# A nanobody interface on a cyanovirin-N domain protein

## The starting design

The starting design was a 122-residue nanobody (VHH) directed at a cyanovirin-N domain-containing protein from Cordycipitaceae. The target sequence may represent just one domain of that protein. All structures and binding effects described here were computed, and none was measured.

Target sequence: MHFTTHLLAALAASAGAVSASAQCSNFLGSCSGMELRFLGDNGGEPWLHANGGCGDNNGGKSYGFFDLNSKFTNHNGNLAQSDEGGFGHSCRNIRYENGVLTAECGDNNGGTPTTSINLNEYICNINGQLECF

Starting nanobody: QVQLQESGGGSVQAGGSLTLSCAASGYTPSIYTMGWFRQAPGKENEGVAAILLKYGFTTYADSVKGRFTISRDNAKDTVYLRMNSLKPEDTAIYYCASVVYDPRTGRNYRYWGQGTQVTVSS

This is the structural model for those sequences.
């Protein structure tokens, strides 16, 4: 009995996916009509919406949503990618243009410097679905 | 796993209306998005409408805006596609789809229904 027939693919995928910093990127290459939406009460939560759709593996389109507050954080006045999330709690004037998320975010010194992050370096389109991993 | 069942397809004359339903069952509390796709003969599968269930936010393909409305039943894991002012080019198999977040993997997964035929005659 041999348990090794799929070992190579699993190990390669695990090592490559975990170790590659830019593996999930370039949603702008296959998504269009990207917009920032604030959804829910009290000014709303920041969501990325593909109003023009994201291409899938079969030549079609899917209309996707992405919870920015789930994957981006405020690290001492700097936007950063982190599964901790929560940047919307301590950032104001949140805005989006051409893949770049910009906000004024609280720092540890009582300031609120302007900070930006290029979402195209962190968000990808997997078969019509926006992801960040 | 999530199971999706479409209903409400059929034949209508141009200018007519139909309402499609999609009922979800199985592991439904984690459904993130529900929506509709269509595939006409010899054409690519295309997204038609979607709803982000947490907030009820809707989005539509340009080809159906103003004619189609996606909605949900607050008491059920069911979404509807009300299709008004139907045109022959709306003829297709319509598929329900859902997106489920799996906290074990941190990833989203898409599930498909079996499809329901809509035919619009001139």
């Amino acid at each position: 009995m041999h348990f090794t027939t799929h070992l190579l693919a699993a190990l390669a995928a695990s090592a490559g996916a975990v170790s590659a910093s830019a593996q999930c990127s370039n949603f702008l290459g296959s998504c269009s009509g990207m917009e920032l939406r604030f959804l829910g009460d009290n000014g709303g939560e920041p969501w990325l919406h593909a109003n023009g759709g994201c291409g899938d593996n079969n030549g079609g389109k899917s209309y996707g949503f992405f919870d920015l507050n789930s994957k981006f954080t405020n690290h001492n006045g700097n936007l950063a990618q982190s599964d901790e999330g929560g940047f919307g709690h301590s950032c104001r004037n949140i805005r989006y243009e051409n893949g770049v998320l910009t906000a004024e975010c609280g720092d540890n010194n009582g300031g609120t410097p302007t900070t930006s992050i290029n979402l195209n370096e962190y968000i990808c389109n997997i078969n019509g679905q926006l992801e960040c991993f | 796993q999530v199971q999706l069942q479409e209903s409400g397809g059929g034949s209508v004359q141009a200018g007519g209306s139909l309402t499609l339903s999609c009922a979800a069952s199985g592991y439904t509390p984690s459904i993130y998005t529900m929506g509709w796709f269509r595939q006409a003969p010899g054409k690519e599968n295309e997204g038609v409408a979607a709803i982000l269930l947490k907030y009820g936010f809707t989005t539509y393909a340009d080809s159906v805006k103003g004619r189609f409305t996606i909605s949900r039943d607050n008491a059920k894991d069911t979404v509807y596609l009300r299709m008004n002012s139907l045109k022959p080019e709306d003829t297709a198999i319509y598929y329900c789809a859902s997106v489920v977040y799996d906290p074990r993997t941190g990833r989203n997964y898409r599930y498909w229904g079996q499809g329901t035929q809509v035919t619009v005659s001139s």

Residues are numbered sequentially along each chain, without an antibody numbering scheme.

The nanobody sat across a surface formed largely by strands. From CDR1, Y32 lay against target W47 and T33 against target F65. In CDR2, L52, Y55 and F57 covered a patch made up of the target's R37, L39, G40, W47, H49 and F65, while T59 hydrogen-bonded to target H49 and N51. Framework residues F37, E44 and A61 touched target S62, G59 and Y63, respectively, and framework G47 made a backbone-to-backbone hydrogen bond with target K61.

CDR3 reached the target's C-terminal end. V99 and N108 rested against target Q129, N108 made a backbone hydrogen bond to target E131, and R107 formed a salt bridge with E131 while leaning on target F133. Binder R110 hydrogen-bonded to target S62.

Each variant was built on the best design so far, called the parent, and compared with it. Changes always refer to the nanobody.

## CDR2 and CDR3 side chains

Variant Y55F/R110K had a predicted affinity similar to the parent's. In CDR2, F55 covered target L39, G40 and W47 just as the tyrosine had, suggesting that the ring mattered more than its hydroxyl. In CDR3, K110 kept the hydrogen bond to target S62 and also lay against target Q129, so lysine appeared able to stand in as a long, positively charged donor. The starting design remained the parent.

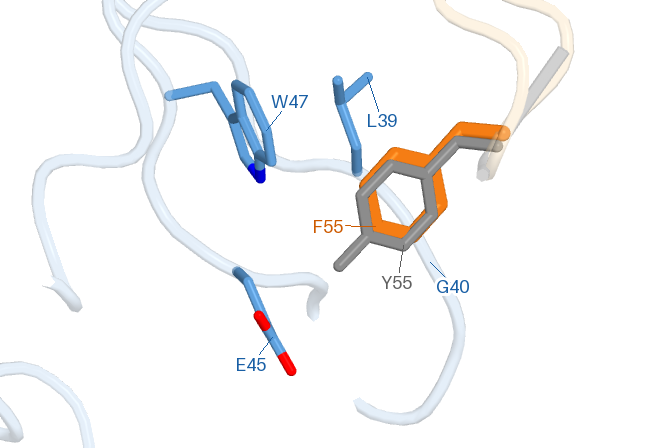
Y55F beside target L39, G40, E45 and W47, with the old side chain in gray, the new one in orange and target residues in blue. These views use one predicted model apiece and draw its polar contacts as dashes; some don't hold up in repeat predictions, and the text doesn't count them.

For Y55F/R107L, predicted binding was down. F55 again kept the tyrosine's contacts. L107 still reached target F133, but an uncharged leucine could not form the salt bridge with target E131. That loss was the likelier cause, although the pair did not isolate it. Neither change was kept.

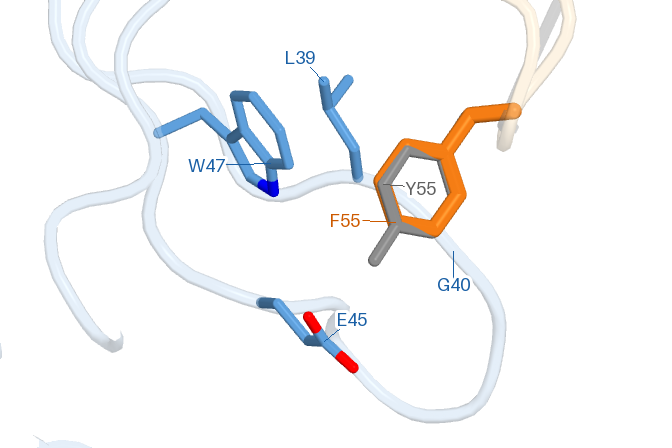
Y55F with target L39, G40, E45 and W47.

Y55W/F57Y seemed to hurt modelled binding badly. The parent's rings had covered target L39, G40 and W47 from position 55, and target R37, L39, H49 and F65 from position 57. The variant could not be placed reliably on the target, so its contacts could not be read. Enlarging neighbouring CDR2 rings may have crowded the patch, but this variant could not show which change was responsible. Both were dropped.

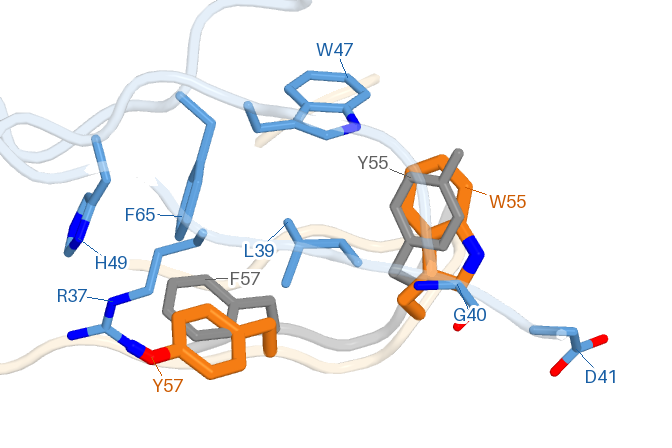
Y55W and F57Y near target R37, L39, G40, W47, H49 and F65.

Variant V99S had a higher predicted affinity than the parent. In CDR3, valine had only rested against target Q129, whereas serine hydrogen-bonded to it. A small hydroxyl plausibly suited the glutamine amide better than a branched hydrocarbon did. Binder R110 also settled against Q129, and binder A61 traded its packing against target Y63 for a backbone hydrogen bond. V99S was carried forward.

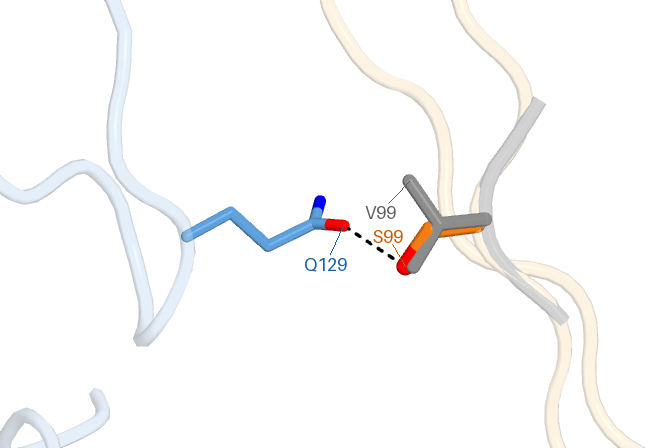
V99S and target Q129, with the old binder laid onto the new pose.

With A50M, computed binding was flat. This CDR2 position touched target Y63 as either alanine or methionine. The longer, flexible side chain appeared to be accommodated without finding a new partner, and the parent kept its alanine.

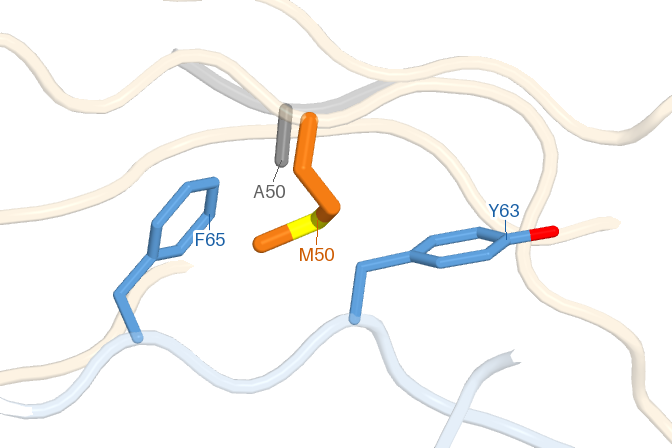
A50M beside target Y63 and F65.

R107L, now alone on the V99S parent, seemed to hurt predicted binding. Leucine made contact with target A17, E131 and F133, but the salt bridge to E131 was gone, as was the backbone hydrogen bond between binder A61 and target Y63. Nonpolar contact apparently could not replace the charge pair, which supported the earlier reading of Y55F/R107L. R107 stayed.

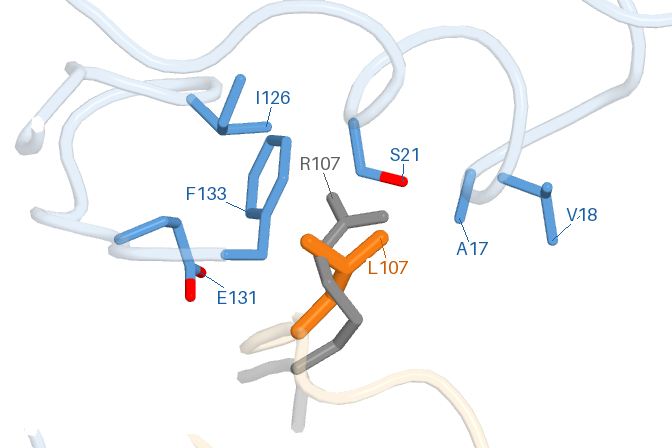
R107L among target A17, V18, S21, I126, E131 and F133.

## CDR1 and the surface around target F65

Variant Y32K/T58P had a higher computed affinity than the parent. In CDR1, K32 preserved the tyrosine's contact with target W47 and added a hydrogen bond to the backbone of target F65. Lysine can do both because its hydrocarbon stem can lie along a ring while its amine donates a bond.

Position 58 in CDR2 made no consistent target contact as threonine or proline, though proline might have stiffened the segment. Binder A61 went back from hydrogen bonding to packing against target Y63. The gain could not be assigned to either change, and both entered the parent.

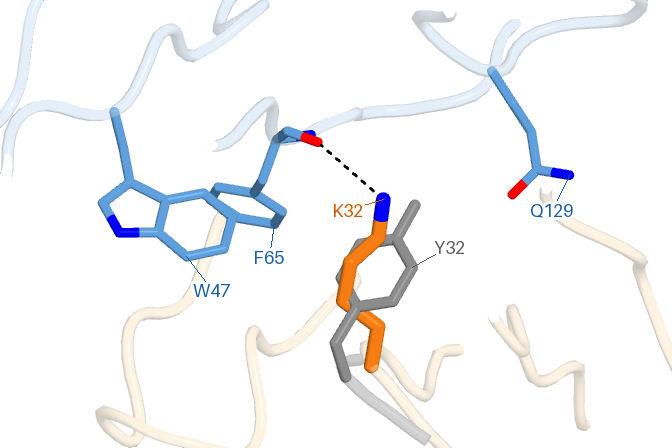
Y32K with target W47, F65 and Q129.

For T33Q, predicted binding was up. Threonine had simply lain against target F65, while the longer glutamine hydrogen-bonded to the backbone of target Y63 and F65. An amide can both donate and accept, which probably suited this exposed stretch of main chain. The gain came even though binder K32 lost its bond to F65 and binder F57 lost contact with target H49. T33Q was carried forward.

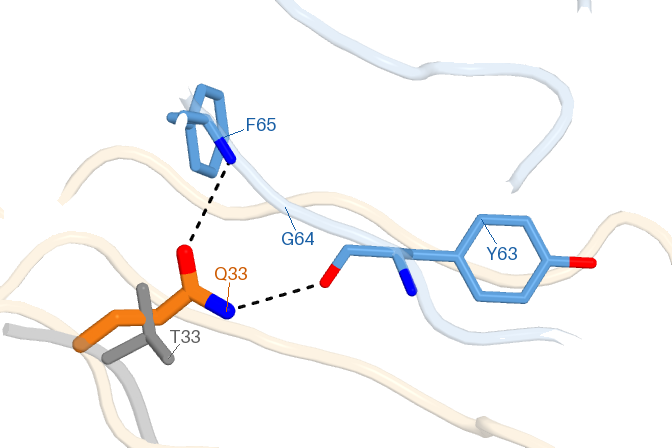
T33Q beside target Y63, G64 and F65.

## The CDR3 loop and the target's C-terminal end

G106E seemed to damage modelled binding severely. The CDR3 glycine had only grazed target K71, E131 and C132, and the glutamate made just faint contact with target L130 and E131. The pose shifted, however, and binder R107 lost its salt bridge to E131. The new carboxylate may have been repelled by E131, or the loop may have needed glycine's backbone freedom. G106 was retained.

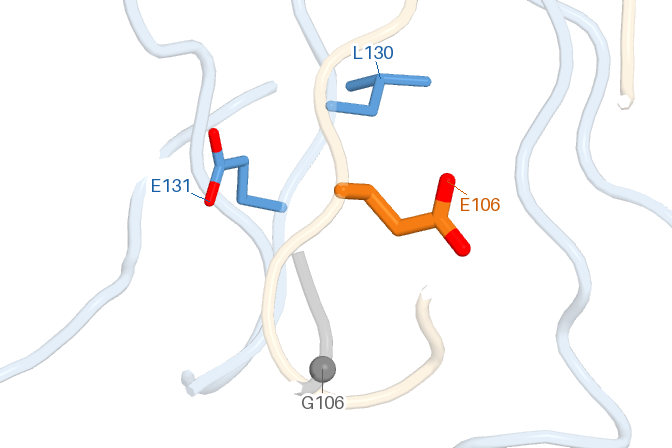
G106E near target L130 and E131, with the old binder laid onto the new pose.

Variant R104S had about the same predicted affinity as the parent. Neither side chain engaged the target consistently, so this CDR3 arginine appeared to contribute little to the interface. The change was not adopted.

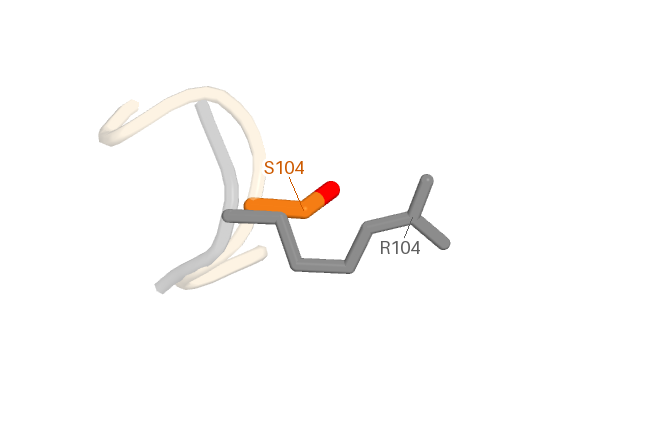
R104S, with no target residue close enough to be drawn.

With R107H, computed binding was sharply down. Histidine made a backbone hydrogen bond to target E131 but lost both the salt bridge and the contact with target F133. Neighbouring binder N108 lost its backbone and side-chain hydrogen bonds to E131, and framework F37 came away from target S62. Binder Y109 gained contact with target Q129, evidently too little to compensate. Histidine is shorter than arginine and mostly neutral at physiological pH, which probably made it a poor partner for the glutamate. The parent was unchanged.

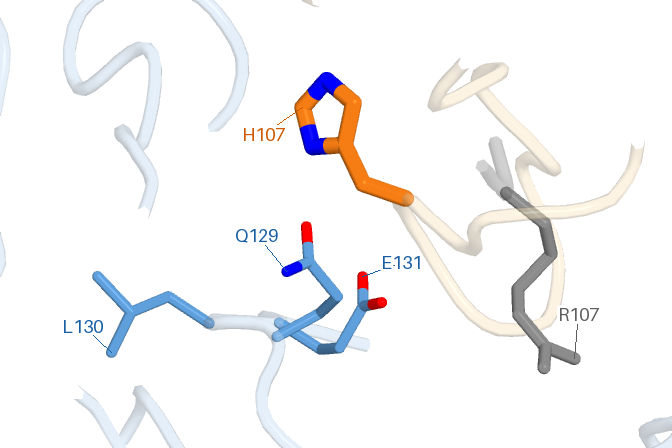
R107H with target Q129, L130 and E131, the old binder laid onto the new pose.

R107F/Y109H seemed to weaken predicted binding. F107 lay against target L8, E131 and F133 but made no salt bridge. Position 109 only brushed target Q129 as either tyrosine or histidine. Although Y109H could not be ruled out as a contributor, the result matched the other replacements of R107, each of which had given up the charge pair. Neither change was kept.

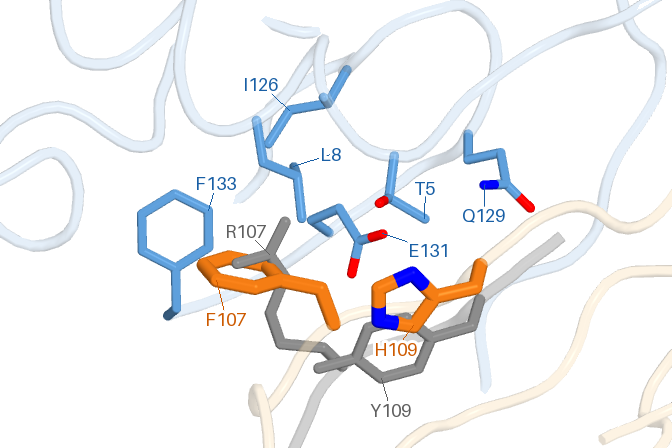
R107F and Y109H near target T5, L8, I126, Q129, E131 and F133.

## CDR2 and the base of CDR3

Variant P58D had a far lower predicted affinity than the parent. Proline had made only glancing contact with target F65, and aspartate had no consistent target partner, so direct contacts did not explain the drop. Elsewhere, binder Q33 lost its bond to the backbone of target Y63, while binder F57 regained target H49. Aspartate may have altered how CDR2 sat and disturbed its neighbours. P58 stayed.

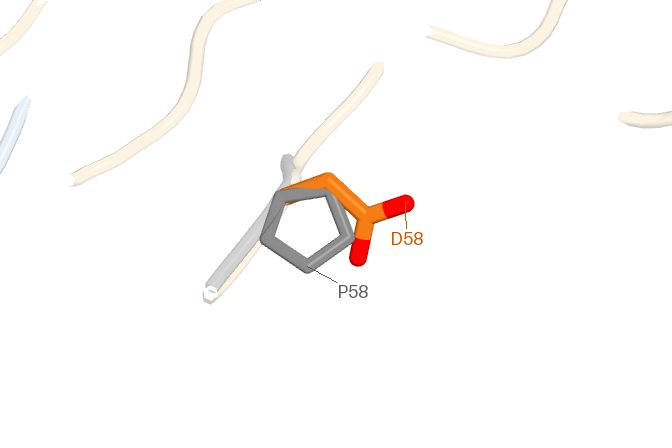
P58D, with no target residue near enough to be drawn.

For F57Y alone, modelled binding was flat. Tyrosine kept the contacts with target L39 and F65 and replaced packing against target R37 with a hydrogen bond. That bond may only have repaid the cost of taking the hydroxyl out of water. The result suggested that Y55W, or the combination, had caused the earlier large loss with Y55W/F57Y, though the parents differed. F57 was retained.

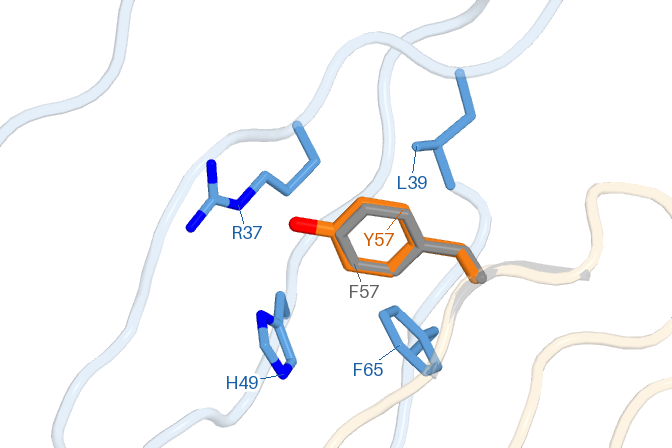
F57Y with target R37, L39, H49 and F65.

R110F seemed to hurt computed binding badly. Phenylalanine kept the contact with target Q129 but could not hydrogen-bond to target S62. Binder S99 also lost its bond to Q129, and binder Q33 its bond to the backbone of target Y63. Since lysine had been tolerated here alongside Y55F, the position appeared to need a long polar donor, and a rigid ring may have disrupted the surrounding network. R110 stayed.

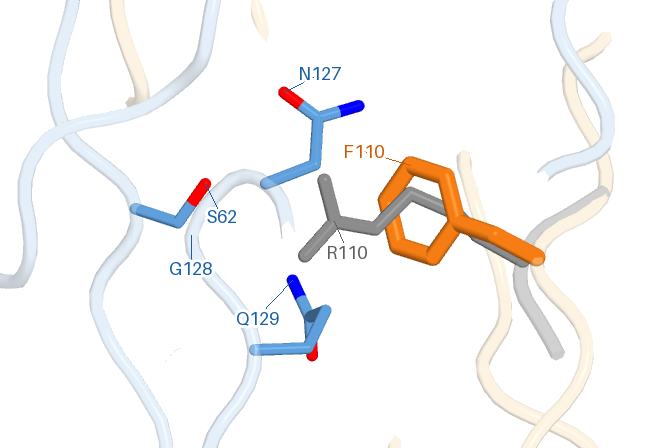
R110F beside target S62, N127, G128 and Q129.

## The resulting complex

The best design was the parent established by T33Q, carrying Y32K/T33Q/T58P/V99S. It was predicted to bind far better than the starting design, and its interface was modelled with confidence. In the final model, binder K32 formed a salt bridge with target D67.

Final nanobody: QVQLQESGGGSVQAGGSLTLSCAASGYTPSIKQMGWFRQAPGKENEGVAAILLKYGFPTYADSVKGRFTISRDNAKDTVYLRMNSLKPEDTAIYYCASSVYDPRTGRNYRYWGQGTQVTVSS

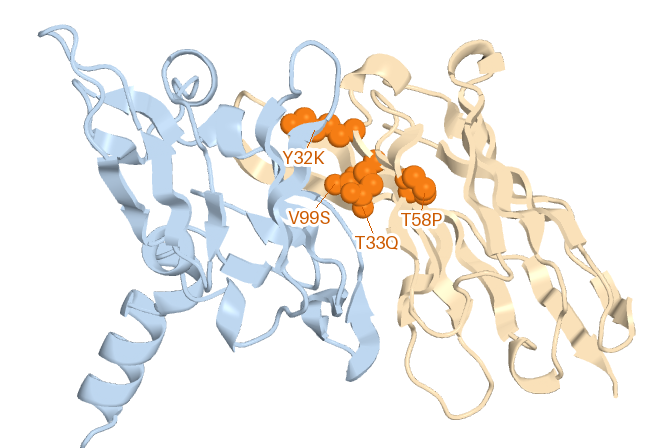
The whole final complex, with the target in pale blue, the binder in pale orange and side chains that differ from the start as orange spheres.

## What the target wants from a binder

At the target's C-terminal end, the predictions favored arginine at binder position 107 to pair with E131, supported by hydrogen bonds from binder N108 and with glycine kept at 106. They favored a small hydroxyl at 99 for target Q129, and a long donor at 110, arginine or apparently lysine, for target S62.

The backbone of target Y63 and F65 was best served by glutamine at binder position 33. Lysine at 32 and proline at 58 were favored as a pair. Over the target's L39, W47 and F65 patch, either phenylalanine or tyrosine appeared acceptable at 55 and 57. Binder L52, T59 and the framework contacts also carried the interface but were never varied, while methionine at 50 and serine at 104 made little predicted difference.

The predictions argued against leucine, histidine or phenylalanine at 107, glutamate at 106, aspartate at 58, phenylalanine at 110 and, less certainly, tryptophan at 55. Overall, they favored keeping the aromatic cover and the E131 salt bridge while matching the target's exposed polar groups with hydrogen-bonding side chains.